Student: Our target is a cupin from Actinomycetota, possibly a single domain of a longer protein. The binder is a 64-residue minibinder. Here are the two starting sequences.
Target: MSERDQSVGTELLFENDVVRVWRMYLHPGEACRPHMHAHDHVLVYANPSLMEAREQGGTGVIRQPSDEGFVLYREVGTAGLPADHWITNVGDEDSTHYIVELLGPSRSATSQPPVHNGRVISGHAIDW
Starting binder: RRRRARRINATRRELRRALRVLRRIFRVLMRSGHYTPEDARRIARQAASVIVFEIDEDFDFDDL

Co-folded model of the target and the binder:
Amino acid sequence: MSERDQSVGTELLFENDVVRVWRMYLHPGEACRPHMHAHDHVLVYANPSLMEAREQGGTGVIRQPSDEGFVLYREVGTAGLPADHWITNVGDEDSTHYIVELLGPSRSATSQPPVHNGRVISGHAIDW
Amino acid sequence: RRRRARRINATRRELRRALRVLRRIFRVLMRSGHYTPEDARRIARQAASVIVFEIDEDFDFDDL
């Protein structure tokens, strides 16, 4: 079983049956390894940052500006979540954010995740 | 157990930050429409405690 390629951050911090929490720490100009998200997840930004996200085989570049405490929710398989991607710190300072993978059957107890990936979900950027 | 008054004030600030992170995680999960309030709170509490511990390394760690 090769589960090691499922790293979605630079360091694993915590895991139980409900969540797996990673830190993503990137110096200016640094890009993380390409990875694929297998779980819905929440991003929590520890400091102001500017990231550009790219996806394999895609043409889109998504700018992800954030302030301290910015929180974003992403669903696997939605139009706004690439299957295989990486981010680059295009800002001037070190950047830290956290990825909280949601591991339980916490989406609706009914079975399949609902197709609730409309523009509203992709616009969950919430200021503090 | 011996405690410093200055650490108590820092702990309050760190606790307020933890609650803010928790509430924001809760909000995005509820807005997704995929989680019951109970599940969203459980997730948010667990995630916030880990994240705040990483941000505020002094939080209660030295007061054991």
What does the binding site look like?

Tutor: Cupins are built around a barrel of beta strands, and the site is largely a greasy strand surface: target Leu13, Phe14, Val21, Val42, Val44, Val71, Tyr73, Tyr98, Val100 and Leu102. Charged and polar loop residues border it, including Asp40, Glu68, Gly69, Glu75 and Arg107. Everything said here about structure or binding is inferred by computation, not observed in an experiment.

In the starting model, binder helix 1 lays Ile25, Val28 and Leu29 on the strands, while Arg24 hydrogen-bonds to the backbone of target Gly69. Helix 2 adds Ile43, Ala47, Val50 and Ile51. The loop between the helices brings His34 and Tyr35 to target Tyr73, and Glu54, in the tail, forms a salt bridge with target Arg23.

Student: The first step makes two substitutions: H34Y in the loop between the helices and E54F in the tail. What happens?

Tutor: Predicted affinity stays about level, so the parent is unchanged. Tyr34 keeps the hydrogen bond to target Glu75 and the contact with Arg107, but leaves Tyr73. Phe54 still touches target Leu13 but gives up Tyr98 and the salt bridge with Arg23. These gains and losses may roughly cancel.

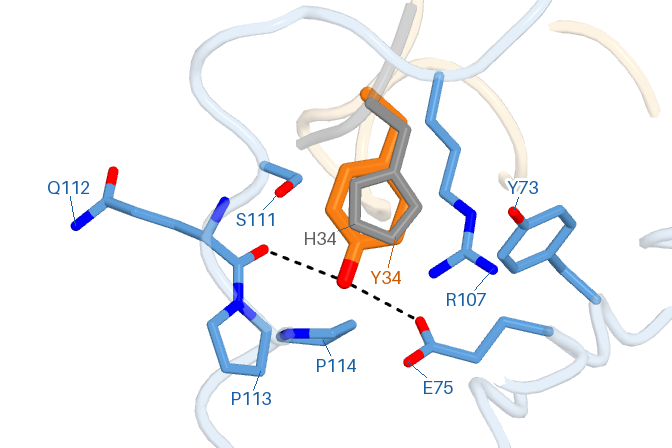
H34Y beside target Tyr73, Glu75 and Arg107, with the old side chain gray, the new one orange and the target blue. Dashes in these pictures mark polar contacts in a single prediction; some don't hold up in repeat predictions, and the text doesn't count them.

Student: Next come R24K and L29Y on helix 1, with A47P and V50A on helix 2. How do they do?

Tutor: Predicted affinity decreases sharply, and the parent stays. The model finds no reliable placement for this variant, so its contacts can't be compared. Proline inside a helix commonly disrupts it, which may contribute, but four substitutions arrive together and none can be singled out.

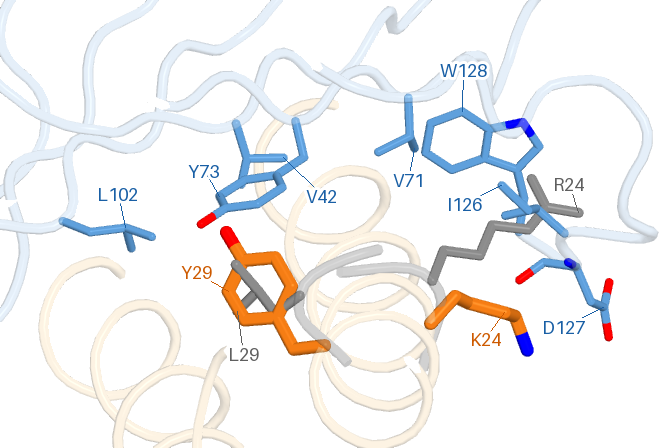
L29Y and R24K near target Val71, Tyr73 and Trp128.

Student: Now R31T, at the end of helix 1, and R42P, early in helix 2. What do those do?

Tutor: This variant comes out ahead in the prediction, and both substitutions are carried into the new parent. Arg31 only grazes target His116 and Ile126, whereas Thr31 settles against Ile121. Arg42 skims Val18, and Pro42 has no lasting contact. Leu29 gains Leu102, though the Arg17 salt bridge with target Glu68 disappears. Perhaps the smaller Thr fits more easily beside Ile121, but the two changes aren't separated.

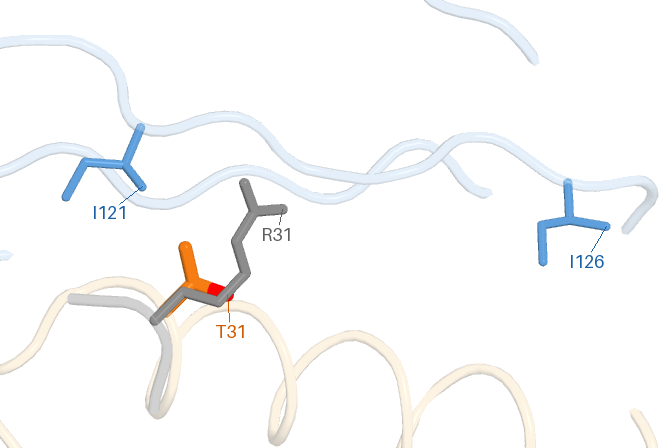
R31T beside target Ile121 and Ile126.

Student: The following step has R24K and R27Y on helix 1, Q46N on helix 2 and E54M in the tail. Does that help?

Tutor: Predicted affinity decreases, so the parent stands. Arg24 hydrogen-bonds to the backbone of target Gly69 and Ile126; Lys24 keeps only Gly69. Tyr27 finds no stable partner. Asn46 merely brushes Phe14 and Val19, where Gln46 rests firmly. Met54 cannot form the salt bridge with Arg23, being uncharged. Any of these losses could matter.

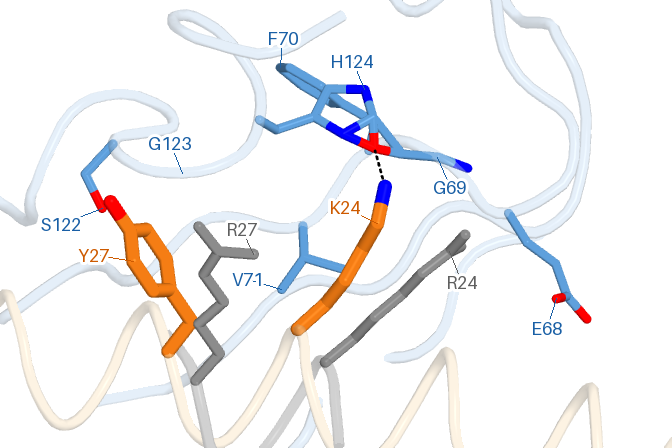
R24K and R27Y near target Gly69, Val71 and His124.

Student: What about R24E on helix 1 with Y35S in the loop?

Tutor: It comes out behind in the prediction, and the parent is kept. Glu24 still touches target Val71 but loses both backbone hydrogen bonds. Tyr35 covers Tyr73, Leu102 and Ser106, while Ser35 just grazes Arg107, probably because it is too small. His34 picks up a hydrogen bond to Asp40, evidently not enough to compensate.

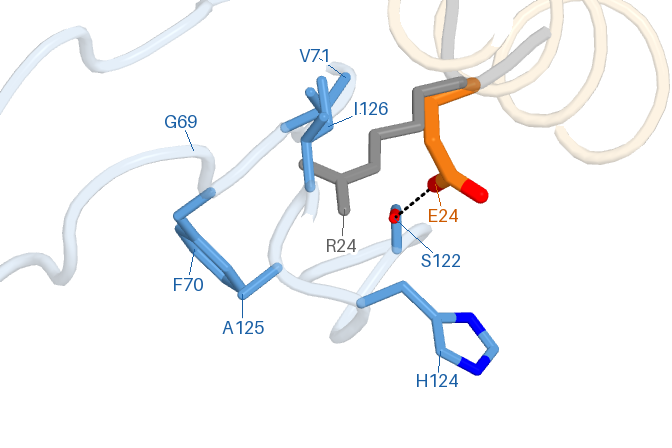
R24E near target Gly69, Val71 and Ile126.

Student: Then R27L and L29I on helix 1, Y35L in the loop and I55E in the tail?

Tutor: Predicted affinity decreases again, with no change of parent. The binder sits differently. Ile29 touches target Val42 instead of Tyr73 and Leu102, and neither Leu27 nor Leu35 holds a steady contact. Glu55 swaps contact with Tyr98 and Trp128 for a hydrogen bond to Tyr98. Losing the broad aromatic ring at position 35 is a plausible part of the cost.

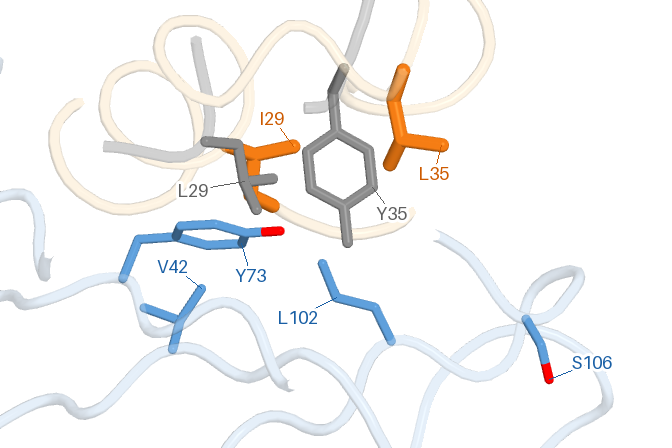
Y35L and L29I near target Val42, Tyr73 and Leu102.

Student: The next set is R4L near the start of the chain, H34N in the loop, and D39E and Q46I on helix 2. Where does that land?

Tutor: It comes out ahead in the prediction, and all four substitutions join the parent. Asn34 keeps the hydrogen bond to target Glu75, and its backbone now bonds to Arg107. Asp39 has no contact, but Glu39 forms a salt bridge with Arg107, likely thanks to its longer side chain. Ile46 stays on Phe14 but leaves Val19. Position 4 touches nothing before or after. The pose also shifts, so credit can't be divided.

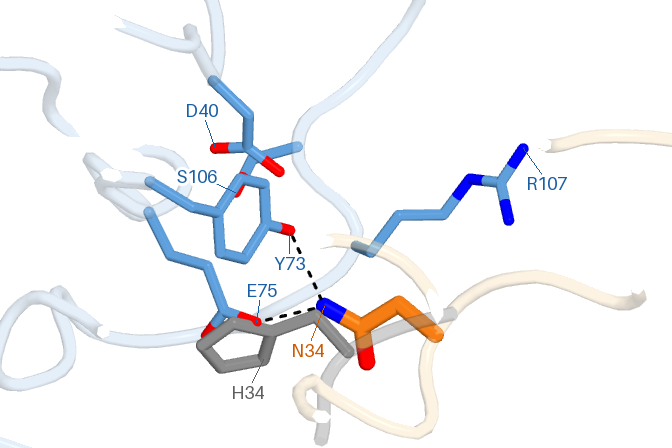
H34N near target Tyr73, Glu75 and Arg107.

Student: What do Y35F in the loop and D56L in the tail do to this parent?

Tutor: Predicted affinity decreases, and the parent remains. Phe35 keeps both contacts of Tyr35, with target Tyr73 and Arg107, and position 56 has no steady contact either way. Ile43 does lose Val18, but Ile46 gains Val19 and Glu54 gains Leu13. The contacts don't explain the drop; the missing hydroxyl is only one possibility.

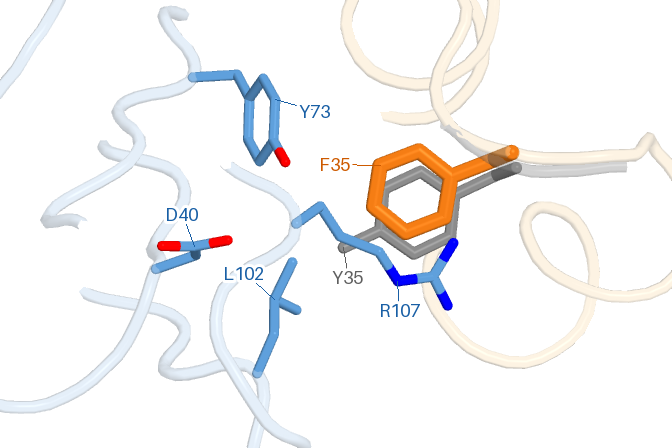
Y35F near target Tyr73, Leu102 and Arg107.

Student: And L29E on helix 1 with D56E in the tail?

Tutor: Predicted affinity decreases by a large margin, so the parent stays. Glu29 still lies against target Tyr73, but it puts a charge where Leu29 offers a greasy surface, a likely penalty. The pose moves: Asn34 loses Arg107, Tyr35 loses Tyr73 and Ile43 loses Leu102. Glu56 touches nothing.

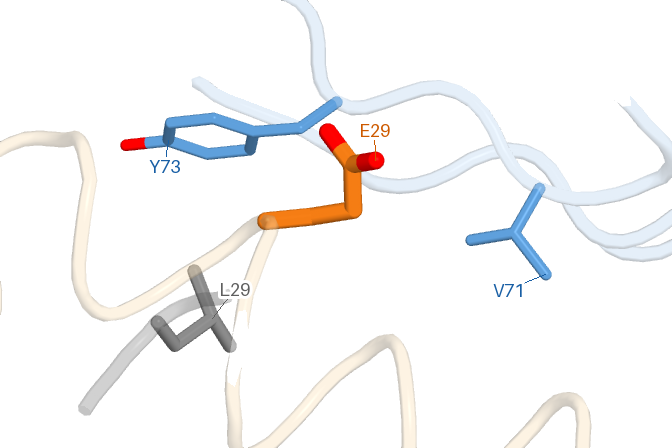
L29E near target Val71 and Tyr73, with the old binder laid onto the new pose.

Student: Now R20Y, R24Y and R27K on helix 1, plus E57K in the tail. What is the result?

Tutor: The variant comes out behind in the prediction, and the parent holds. Tyr20 gains contacts with target Gly69, Ile126 and Trp128, including a hydrogen bond to the Gly69 backbone. Tyr24, however, loses the hydrogen bonds Arg24 makes to the backbone of Glu68 and Gly69, keeping Val71 and adding His124. Lys27 no longer reaches Asn117, and Lys57 has no steady contact. The new aromatic contacts apparently don't make up for what is lost.

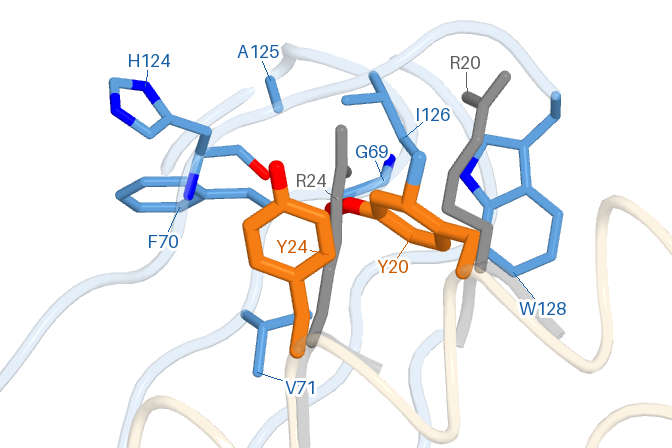
R24Y and R20Y near target Gly69, Val71 and Trp128.

Student: What follows from I25V and L29Y on helix 1, E39Q on helix 2 and E57D in the tail?

Tutor: A large decrease in predicted affinity, with the parent unchanged. Val25 only skims the valines at target 42, 44 and 71, whereas Ile25 rests on Val44. Tyr29 trades Tyr73 for Leu102. Gln39, lacking a charge, cannot keep the salt bridge with Arg107 and bonds to the Pro105 backbone instead. Position 57 barely matters in contact terms. The blame can't be apportioned.

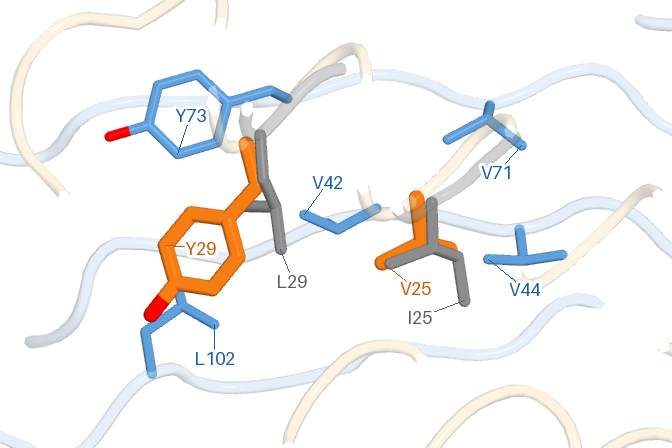
L29Y and I25V near target Val44, Val71 and Tyr73.

Student: How about R24W on helix 1 and N34I in the loop?

Tutor: Predicted affinity decreases, and the parent is retained. Trp24 spreads over target Val71, His124 and Ile126 but loses the backbone hydrogen bonds to Glu68 and Gly69. Ile34 still touches Arg107 but drops its hydrogen bond to Glu75, as a greasy side chain must. Leu29 and Glu54 gain contacts in the shifted pose, without rescuing the prediction.

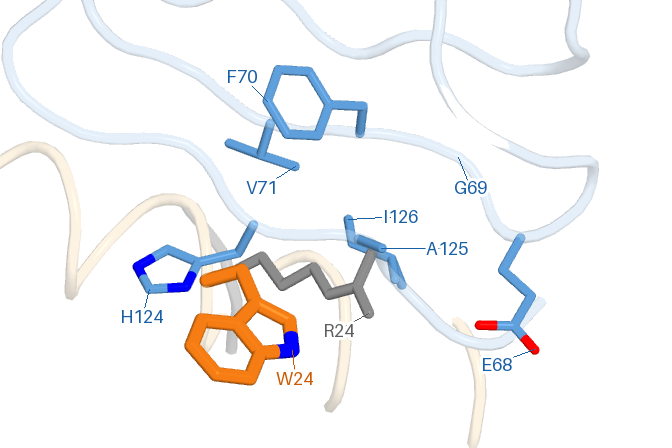
R24W near target Gly69, Val71 and Ile126.

Student: Next, Y35A in the loop and I51A on helix 2?

Tutor: Predicted affinity falls steeply, so the parent stays. There is no trustworthy placement to examine. In the parent, Tyr35 covers target Tyr73 and Arg107, and Ile51 fills in against Val44 and Tyr98. Alanine is much smaller than either, so lost coverage is a reasonable inference.

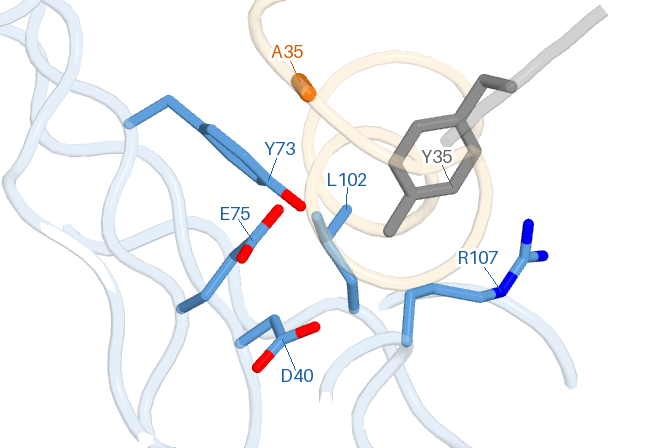
Y35A near target Tyr73, Leu102 and Arg107, laid onto the earlier design's pose.

Student: Then S32Y at the end of helix 1, Y35W in the loop, and E54L and D56V in the tail?

Tutor: This comes out behind in the prediction; the parent is unchanged. Tyr32 adds target Thr110, His124 and a hydrogen bond to the Ala125 backbone. Trp35 swaps Tyr73 for Leu102, and Leu54 loses the salt bridge with Arg23. As the pose shifts, Asn34 loses all its contacts with Glu75 and Arg107. Bulkier side chains may be forcing that shift.

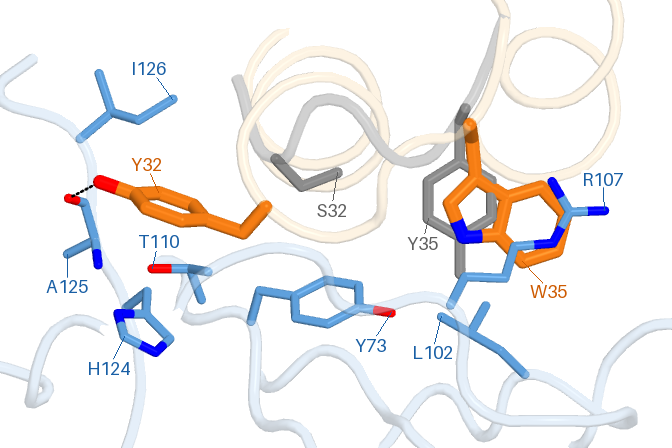
S32Y and Y35W near target Tyr73, Leu102 and His124.

Student: What about L4A, R12P on helix 1, N34H in the loop and I46N on helix 2?

Tutor: Predicted affinity decreases, and the parent stays. His34 keeps the Glu75 hydrogen bond and regains target Tyr73, but its backbone bond to Arg107 goes. Asn46, being polar, gives up greasy Phe14 for a hydrogen bond to Asn16. Positions 4 and 12 touch nothing, though proline could still strain helix 1.

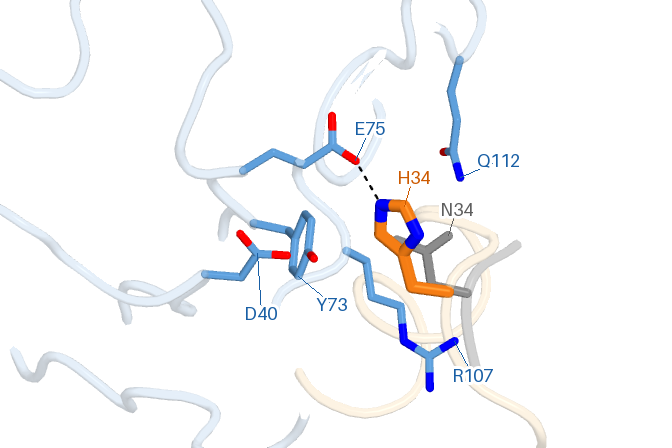
N34H near target Tyr73, Glu75 and Arg107.

Student: And I51M on helix 2 with D56E in the tail?

Tutor: It comes out behind in the prediction, leaving the parent in place. Met51 touches the same target residues as Ile51, Val44 and Tyr98, and position 56 makes no steady contact. The contacts therefore don't explain the loss; Met's more flexible side chain may suit the spot less well.

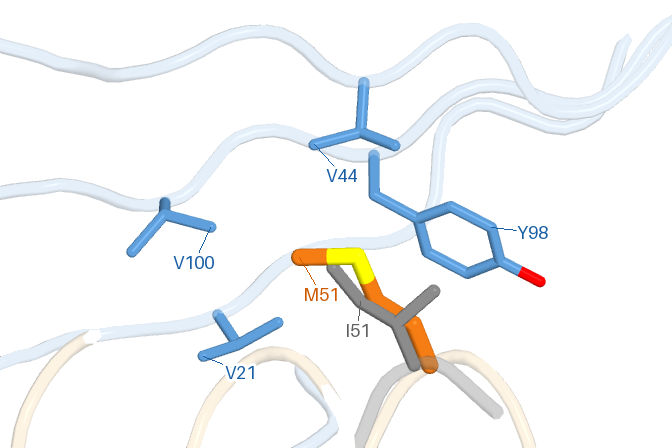
I51M near target Val44 and Tyr98.

Student: Now S32T on helix 1 with I51R on helix 2?

Tutor: Predicted affinity drops by a wide margin, and the parent is kept. Thr32 gains target Ile121 and a backbone hydrogen bond to Arg119. Arg51 abandons Val44 and Tyr98 for Ala46 and a salt bridge with Glu68. The pose shifts, and Val50 loses Phe14. Placing a charge in this greasy patch is the likeliest problem.

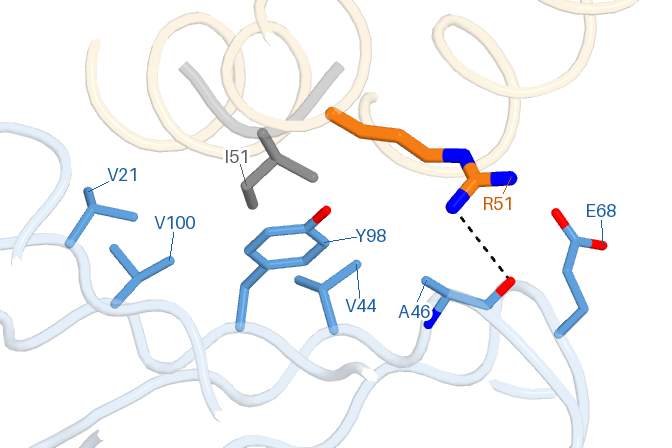
I51R near target Val44, Ala46, Glu68 and Tyr98.

Student: So which design ends up best?

Tutor: The parent from the step with R4L, H34N, D39E and Q46I, which also carries R31T and R42P. It comes out ahead of the starting design in the prediction.
Final binder: RRRLARRINATRRELRRALRVLRRIFRVLMTSGNYTPEEARPIARIAASVIVFEIDEDFDFDDL

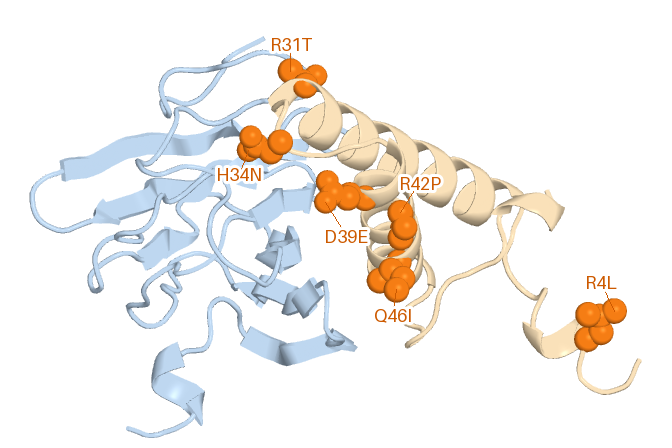
The whole final complex, with the target pale blue, the binder pale orange and the side chains that differ from the start as orange spheres.

Student: What does this target want from a binder, then?

Tutor: The predictions favor a greasy core with polar anchors around it. On helix 1, keep Leu29 against target Tyr73: Tyr, Ile and Glu all appear in sets that lose. Keep Ile25 and Val28 on the valines too, though the evidence there is thinner. On helix 2, position 51 favors Ile over Ala, Met or Arg, and position 46 favors a greasy residue facing Phe14, with Asn losing twice.

For the anchors, Arg24 is the best choice seen for the Glu68 and Gly69 backbone; Lys, Glu, Tyr and Trp all sit in losing sets. Position 34 favors a polar side chain that can reach Glu75, with Asn in the best design. Position 39 favors Glu, which pairs with Arg107. Tyr35 outlasts Ser, Leu, Phe, Ala and Trp, even though Phe keeps its contacts. The Glu54 salt bridge with Arg23 looks helpful but not clearly essential, since E54F comes out level alongside H34Y.

Avoid charges in the greasy patch, small residues where Tyr35 and Ile51 give coverage, and prolines within the helices, although R42P, early in helix 2, belongs to a winning pair. Nearly all these substitutions are tested in company, so treat each lesson as a lead to test alone.